# Side-chain edits in a minibinder against shikimate kinase

A methionine in a glycine-rich loop marks this site on shikimate kinase from Acidimicrobiales, which also offers hydrophobic patches and charged helices. The sequence shown may be one domain of the protein.

Target sequence: MKENIVLTGFMGTGKSVVGRKLSDLLHMDFLDTDEEIEKQHGPIEEIFRIHGEQFFRECEKEISQRLSNYANTVIATGGGLMINKQNADLLSSSGRVFCLNASLEEIINRLDRSEGISVRPLLHSEDKLSTMKALLEERKMYYEKFEQVLTDGKSATVVAEEIYNRINNDDI

Starting binder, 70 residues: MSEEERERVLREAREDFERAMREARERGLSFDPEEYISALRELIRGASTLEEAERLAREFFRLYLRLVFG

Computed backbone of the complex, before any changes:
């Protein structure tokens, strides 16, 4: 029985797209924690609107506990899920963790493409960009302990193949 | 889409934003409600139906939540 593969990292680093491609390469199941939460509780924006952030973080704890008992699964995690130590410990015990890393500019570009609307109107001032950089640097501290995969300038396919090769080479 | 419908979409979006903003303040990333609504007004300017405008407002709110809360 194969252990899990867990993808973590900042928002916009391509965890779900990379994770889906990787699961195909490994012949493993694929789950995205945000999608699983939405299946159970409805759209995340509705969860925040009706119940608030704390309830969403409790949903993340619940799914982390459940998925830690899975095997042979590639798990793409929501951007904040693995910052919580208990969630990180549970999922790390279930398998190998990779953190997808990207520069702020690359993250912004990918969010613009993947959301269908531009993120830039929310980040139009230098003050907001500086605050965003600071938040990303703060979160980087929490992610540095995981195996890093740089994604800048790489397609999701290339990133998935790189992870695949690391897994196969290390299993020798 | 009528101007009355457009203003209703913006008013409801403001309410959602202001509720979420109370929680976001503790994280140091704050958006002025007027800046948020101004950006959303531009986004829905081209919407031809109420349904399209409401969809865009929900997607914009989801984007805001991803930026602030991860």
């Amino acid at each position: 029985m194969k252990e899990n593969i867990v993808l973590t990292g900042f928002m916009g680093t391509g965890k779900s797209v990379v994770g889906r491609k990787l699961s195909d390469l490994l012949h493993m199941d694929f789950l995205d924690t945000d999608e699983e939460i939405e299946k159970q509780h409805g759209p995340i924006e509705e969860i925040f609107r009706i119940h608030g952030e704390q309830f969403f973080r409790e949903c993340e704890k619940e799914i982390s506990q459940r998925l830690s008992n899975y095997a042979n699964t590639v798990i793409a995690t929501g951007g904040g899920l693995m910052i919580n130590k208990q969630n990180a410990d549970l999922l790390s015990s279930s398998g190998r963790v990779f953190c997808l890393n990207a520069s702020l500019e690359e993250i912004i570009n990918r969010l613009d493409r993947s959301e269908g609307i531009s993120v830039r109107p929310l980040l139009h001032s230098e003050d907001k960009l500086s605050t965003m950089k600071a938040l990303l640097e703060e979160r980087k501290m929490y992610y540095e302990k995981f195996e890093q995969v740089l994604t800048d300038g790489k397609s999701a396919t290339v990133v998935a193949e790189e992870i695949y090769n690391r897994i196969n080479n290390d299993d020798i | 889409m009528s101007e009355e419908e457009r203003e209703r979409v913006l008013r409801e979006a403001r309410e959602d934003f202001e509720r979420a903003m109370r929680e976001a303040r503790e994280r140091g990333l704050s958006f002025d409600p007027e800046e948020y609504i101004s950006a959303l007004r531009e986004l829905i300017r081209g919407a031809s139906t109420l349904e399209e405008a409401e969809r865009l407002a929900r997607e914009f709110f989801r984007l805001y939540l991803r930026l602030v809360f991860g």

All structures were computed, and every outcome was inferred from those models rather than measured. Edits always refer to the binder.

## Candidate 1

R19T, E23H and F69Q came out behind the starting design in the prediction. Binder Phe69, ending helix 3, had rested against target Phe48 and Glu53, while binder Glu23 had hydrogen-bonded to the Glu53 backbone. Binder Arg19 had been peripheral. The candidate could not be placed reliably, leaving its contacts unknown.

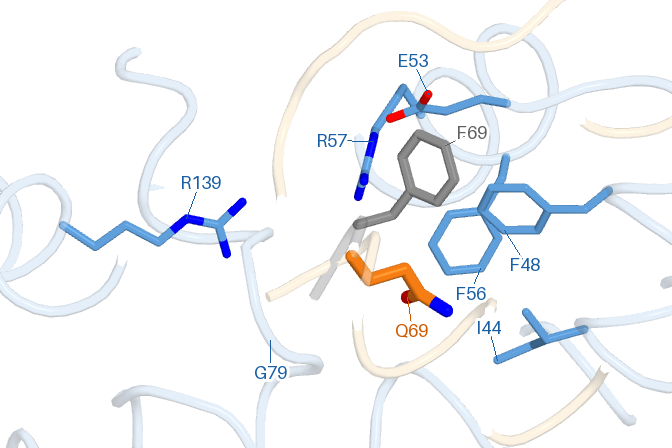
F69Q near target Phe48, Glu53 and Arg57, with the old side chain gray, the new one orange and target residues blue. Here and below, any dashes link polar atoms that lie close in one sampled model; the description keeps to bonds found in a majority of the models.

## Candidate 2

With L29Y, R58T and F60I, predicted binding was far weaker. Binder loop residue Leu29 had met target Thr131 and Leu135, and binder Phe60 had covered target Ile117 and Leu122; binder Arg58 made little contact. Reshaping these hydrophobic contacts may have hurt, but no dependable pose emerged.

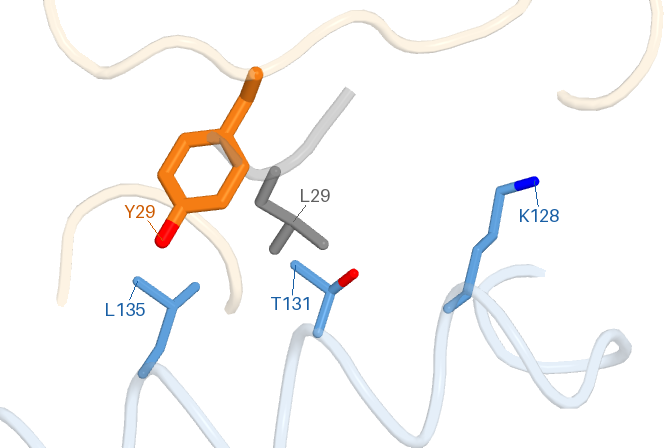
L29Y, laid onto the earlier design's pose, beside target Lys128, Thr131 and Leu135.

## Candidate 3

L29I, F60A and Y64F left the prediction about level. Binder Ile29 still reached target Leu135, Ala60 only grazed target Ile117, and Phe64 made no consistent contact. A new hydrogen bond from the binder's Val68 backbone to target Arg139 may have offset the lost packing. The starting design remained the running best.

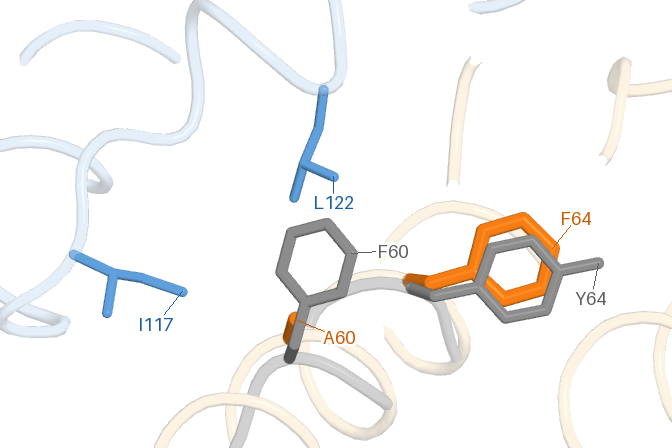
F60A and Y64F near target Ile117 and Leu122.

## Candidate 4

E23L, L43D and F69Y gave a binder expected to be weaker. Leucine could not form Glu23's side-chain hydrogen bond, aspartate put charge where the binder had met hydrophobic target Ile117, and tyrosine added a hydroxyl to the ring facing target Phe48. With the pose uncertain, any could have contributed.

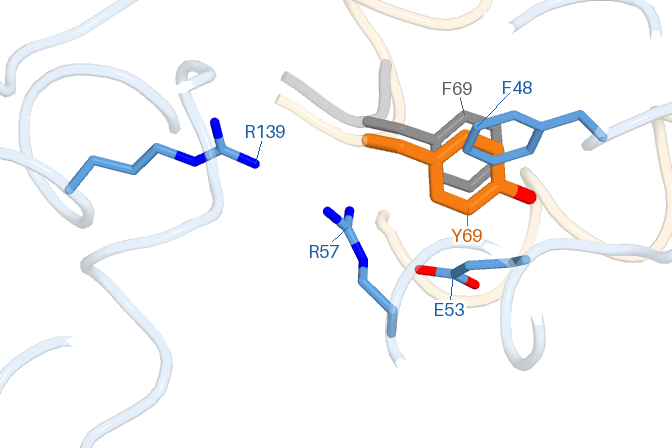
F69Y with target Phe48, Glu53, Arg57 and Arg139.

## Candidate 5

The prediction put E23M, R62N and R66A behind. Binder Arg62 had formed salt bridges with target Glu38 and Glu45, and binder Arg66 with target Glu115. Removing these charges, along with the carboxylate of binder Glu23, plausibly cost polar pairing, although the model settled on no clear placement.

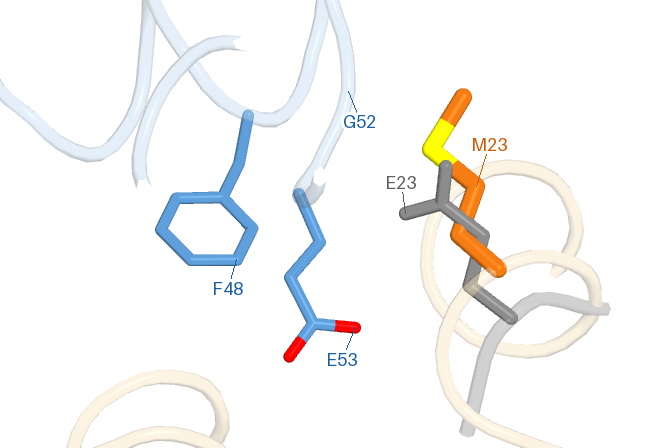
E23M near target Phe48, Gly52 and Glu53.

## Candidate 6

E23Q, R62Y and F69T also trailed in the prediction, again without a trustworthy pose. Glutamine retained hydrogen-bonding capacity, but tyrosine could not replace binder Arg62's salt bridges, and threonine offered target Phe48 much less surface than phenylalanine had.

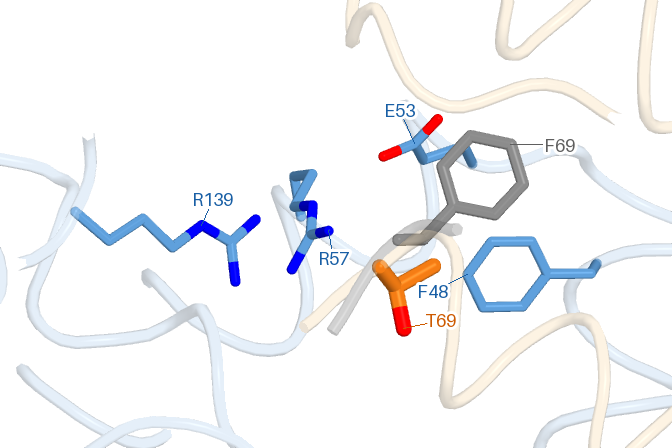
F69T with target Phe48, Glu53, Arg57 and Arg139.

## Candidate 7

L63F, R66K and L67W, all in helix 3, came out far ahead in the prediction. Binder Leu67 had touched target Met11, Leu122 and Met132. Tryptophan kept the methionines and reached target Phe10, Leu104, Ile107, Leu111 and Leu123, suggesting a hydrophobic pocket that leucine had underfilled.

Binder Phe63 kept target Ile117 and Val119 while trading Leu122 for Met11. Binder Lys66 also lay against Met11, giving up the Glu115 salt bridge. The pose shifted, bringing binder Tyr64 onto target Met132 and breaking binder Glu35's salt bridge with target Lys128. These edits, whose shares were not separated, were carried forward as the running best.

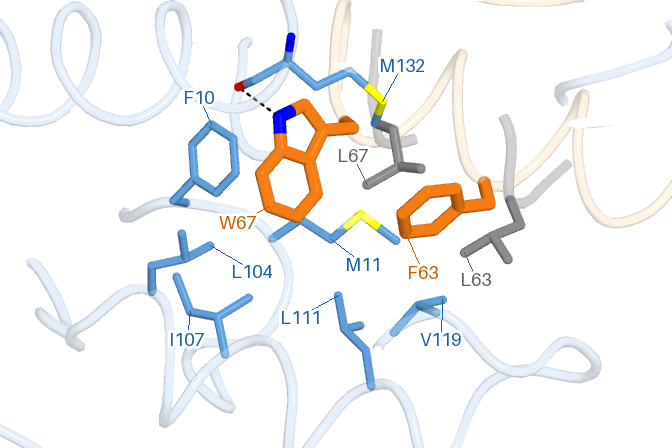
L67W and L63F among target Phe10, Met11, Leu104, Ile107, Leu111, Val119 and Met132.

## Candidate 8

R55E, F63L and Y64F fell behind the running best in the prediction. Binder Leu63 exchanged target Met11 for Leu111, Phe64 left target Met132, and Trp67 lost target Leu123, which suggests looser packing around the pocket. Binder position 55 went from marginal contact to none that persisted.

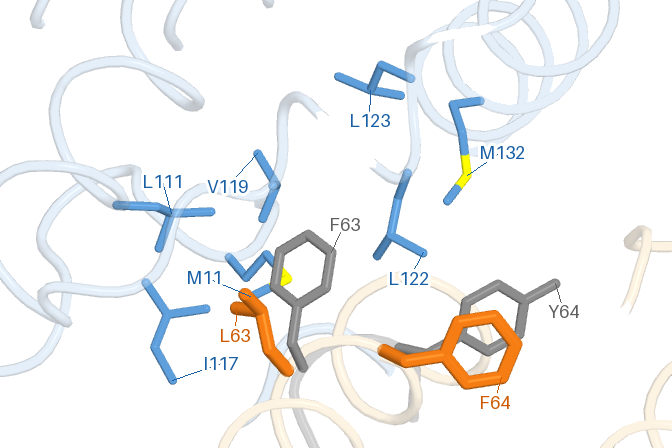
F63L and Y64F with target Met11, Leu111, Ile117, Val119 and Met132.

## Candidate 9

Weaker binding was expected from R55Q, E59G and L65F. Binder Phe65 kept target Phe48 but lost leucine's contact with Glu45. Binder positions 55 and 59 had scarcely engaged the target, so contacts explained little; glycine may have destabilized helix 3.

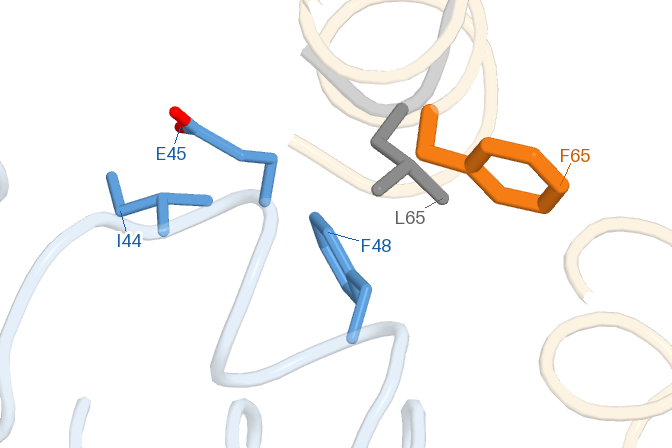
L65F beside target Ile44, Glu45 and Phe48.

## Candidate 10

E35Y, A39L and L56N landed far behind in the prediction. In helix 2, binder Tyr35 and Leu39 gained contact with target Pro121 and Leu122, and the tyrosine hydrogen-bonded to their backbone. Binder Asn56, like leucine, only brushed target Ile117. Elsewhere, binder Glu23 lost its hydrogen bonds to the target's Glu53 and Gln54 backbone, and binder Phe60 left Leu122. The added bulk may have disturbed more useful contacts.

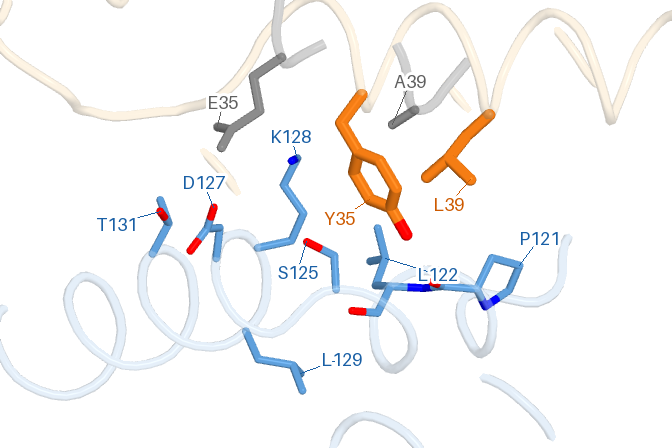
E35Y and A39L near target Pro121, Leu122 and Lys128.

## Candidate 11

E35Q, R55K and Y64G were expected to make a much weaker binder. Binder Gln35 still met target Lys128, and Lys55 had no lasting partner. Gly64 abandoned target Met132, while binder Trp67 lost target Leu123. Glycine may have removed both packing and helical support near the tryptophan.

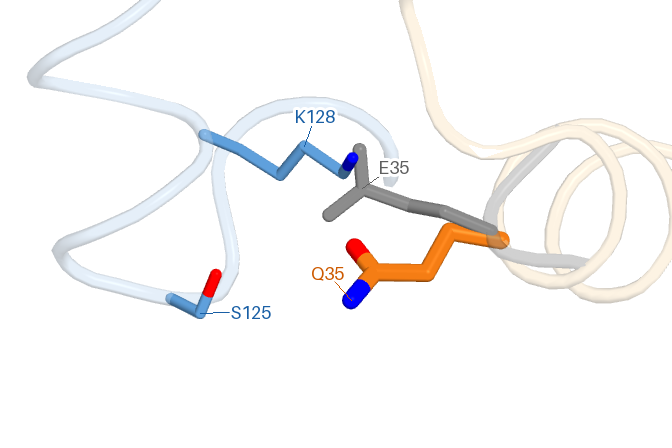
E35Q near target Ser125 and Lys128, with the old binder laid onto the new pose.

## Candidate 12

For E23H, R62I and K66W, the prediction dropped far behind and offered no reliable pose. Isoleucine removed the charge that had paired with target Glu38 and Glu45, and histidine altered the group bonded to the target's Glu53 backbone. Tryptophan may have been too bulky where binder Lys66 had met target Met11.

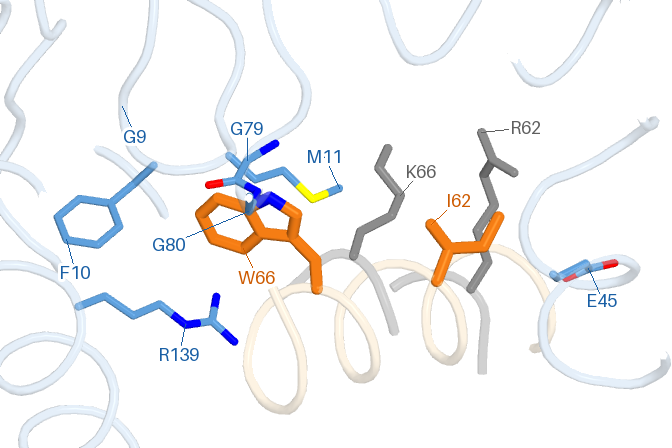
K66W and R62I with target Phe10, Met11, Glu45 and Arg139.

## Candidate 13

A24R, E59Q and L65F made no appreciable difference to predicted binding and were not retained. Binder Arg24 formed a salt bridge with target Glu53 but approached the like charge of Arg57, perhaps cancelling the gain. Binder Gln59 settled against target Ile117, and Phe65 again kept Phe48 without Glu45. This suggested that L65F alone did not explain candidate 9.

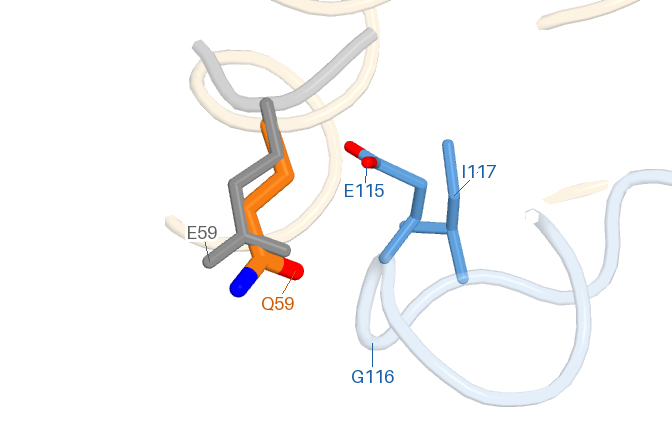
E59Q beside target Glu115, Gly116 and Ile117.

## Candidate 14

L56F, F63I and F69L finished far behind in the prediction. Binder Phe56 gained packing against target Ile117, while Ile63 and Leu69 kept their predecessors' partners. The contacts did not explain the drop, though aliphatic side chains may have filled those spaces less well than rings.

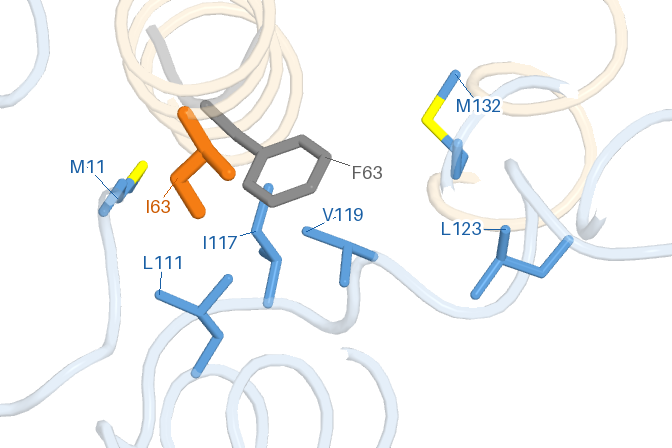
F63I among target Met11, Leu111, Ile117 and Val119.

## Candidate 15

A much weaker binder was expected with A20M, R27S and F69E. Binder Ala20 had no regular target partner, but serine removed binder Arg27's salt bridge to target Glu53. Glutamate replaced the ring that had lain against target Phe48 and Glu53, possibly adding repulsion. The placement was too uncertain to confirm this.

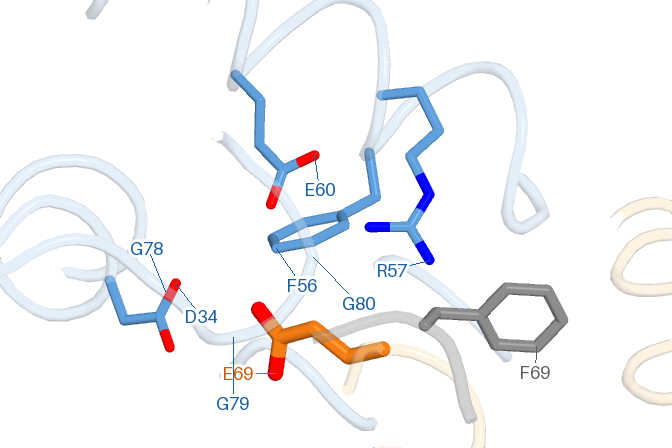
F69E near target Asp34, Phe56, Arg57 and Glu60.

## Candidate 16

D16W, A39D and L65V came out ahead in the prediction and became the running best. Binder Ala39 had only skimmed target Leu122, whereas Asp39 met Pro121 and formed a salt bridge with Lys128, restoring an acidic partner for that lysine. Binder Trp16 kept target Arg49, offering its cation an aromatic face, and Val65 kept target Phe48 while releasing Glu45. The salt bridge was a plausible source of the gain, but no edit was tested alone.

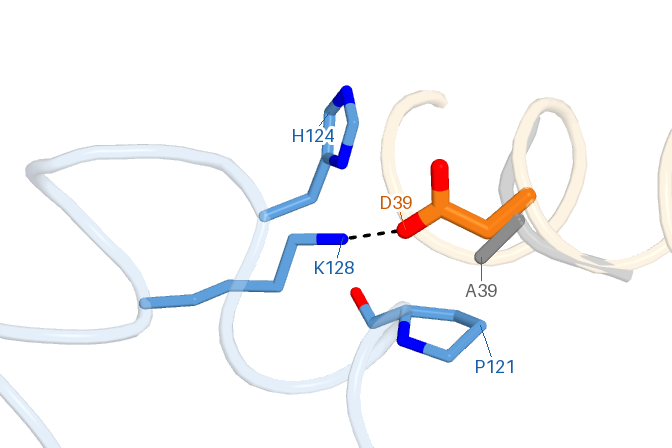
A39D near target Pro121, His124 and Lys128, with the old binder laid onto the new pose.

## What the predictions favor

Candidate 16 was the overall best, with a confidently modelled interface and far stronger predicted binding than the start. It combined D16W, A39D, L63F, L65V, R66K and L67W.

Final binder: MSEEERERVLREAREWFERAMREARERGLSFDPEEYISDLRELIRGASTLEEAERLAREFFRFYVKWVFG

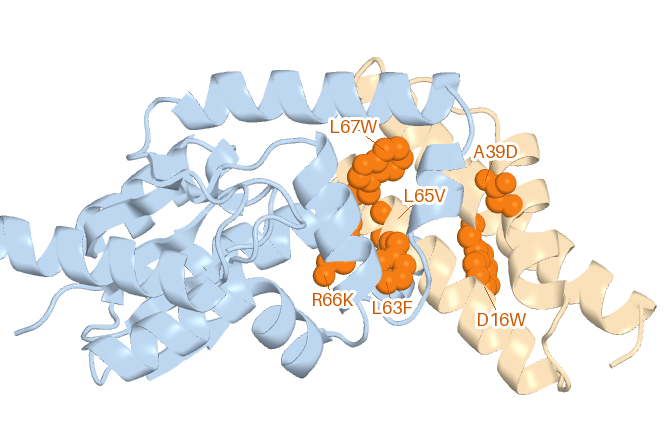
The final complex, with the target pale blue, the binder pale orange and side chains that differ from the start as orange spheres.

The predictions favored aromatic side chains along binder helix 3: Trp67 against target Phe10, Met11 and Met132, Phe63 against Val119 and Leu122, and Phe69 against Phe48 and Glu53. Every candidate replacing Phe69 fell behind, though always alongside other edits. Binder position 65 accommodated several hydrophobic sizes.

Around this core, the favored design paired binder Arg62 with target Glu38 and Glu45, Lys66 with Asp34, Arg27 with Glu53, and Asp39 with Lys128. Binder Glu23 hydrogen-bonded to the target's Glu53 backbone, and terminal Gly70 to that of Gly79 and Gly80.

The grouped edits argued, tentatively, against glycine within helix 3, added bulk at binder positions 35 and 39 together, replacing Glu23, removing Arg62's charge, and exchanging the rings at 63 and 69 for smaller side chains.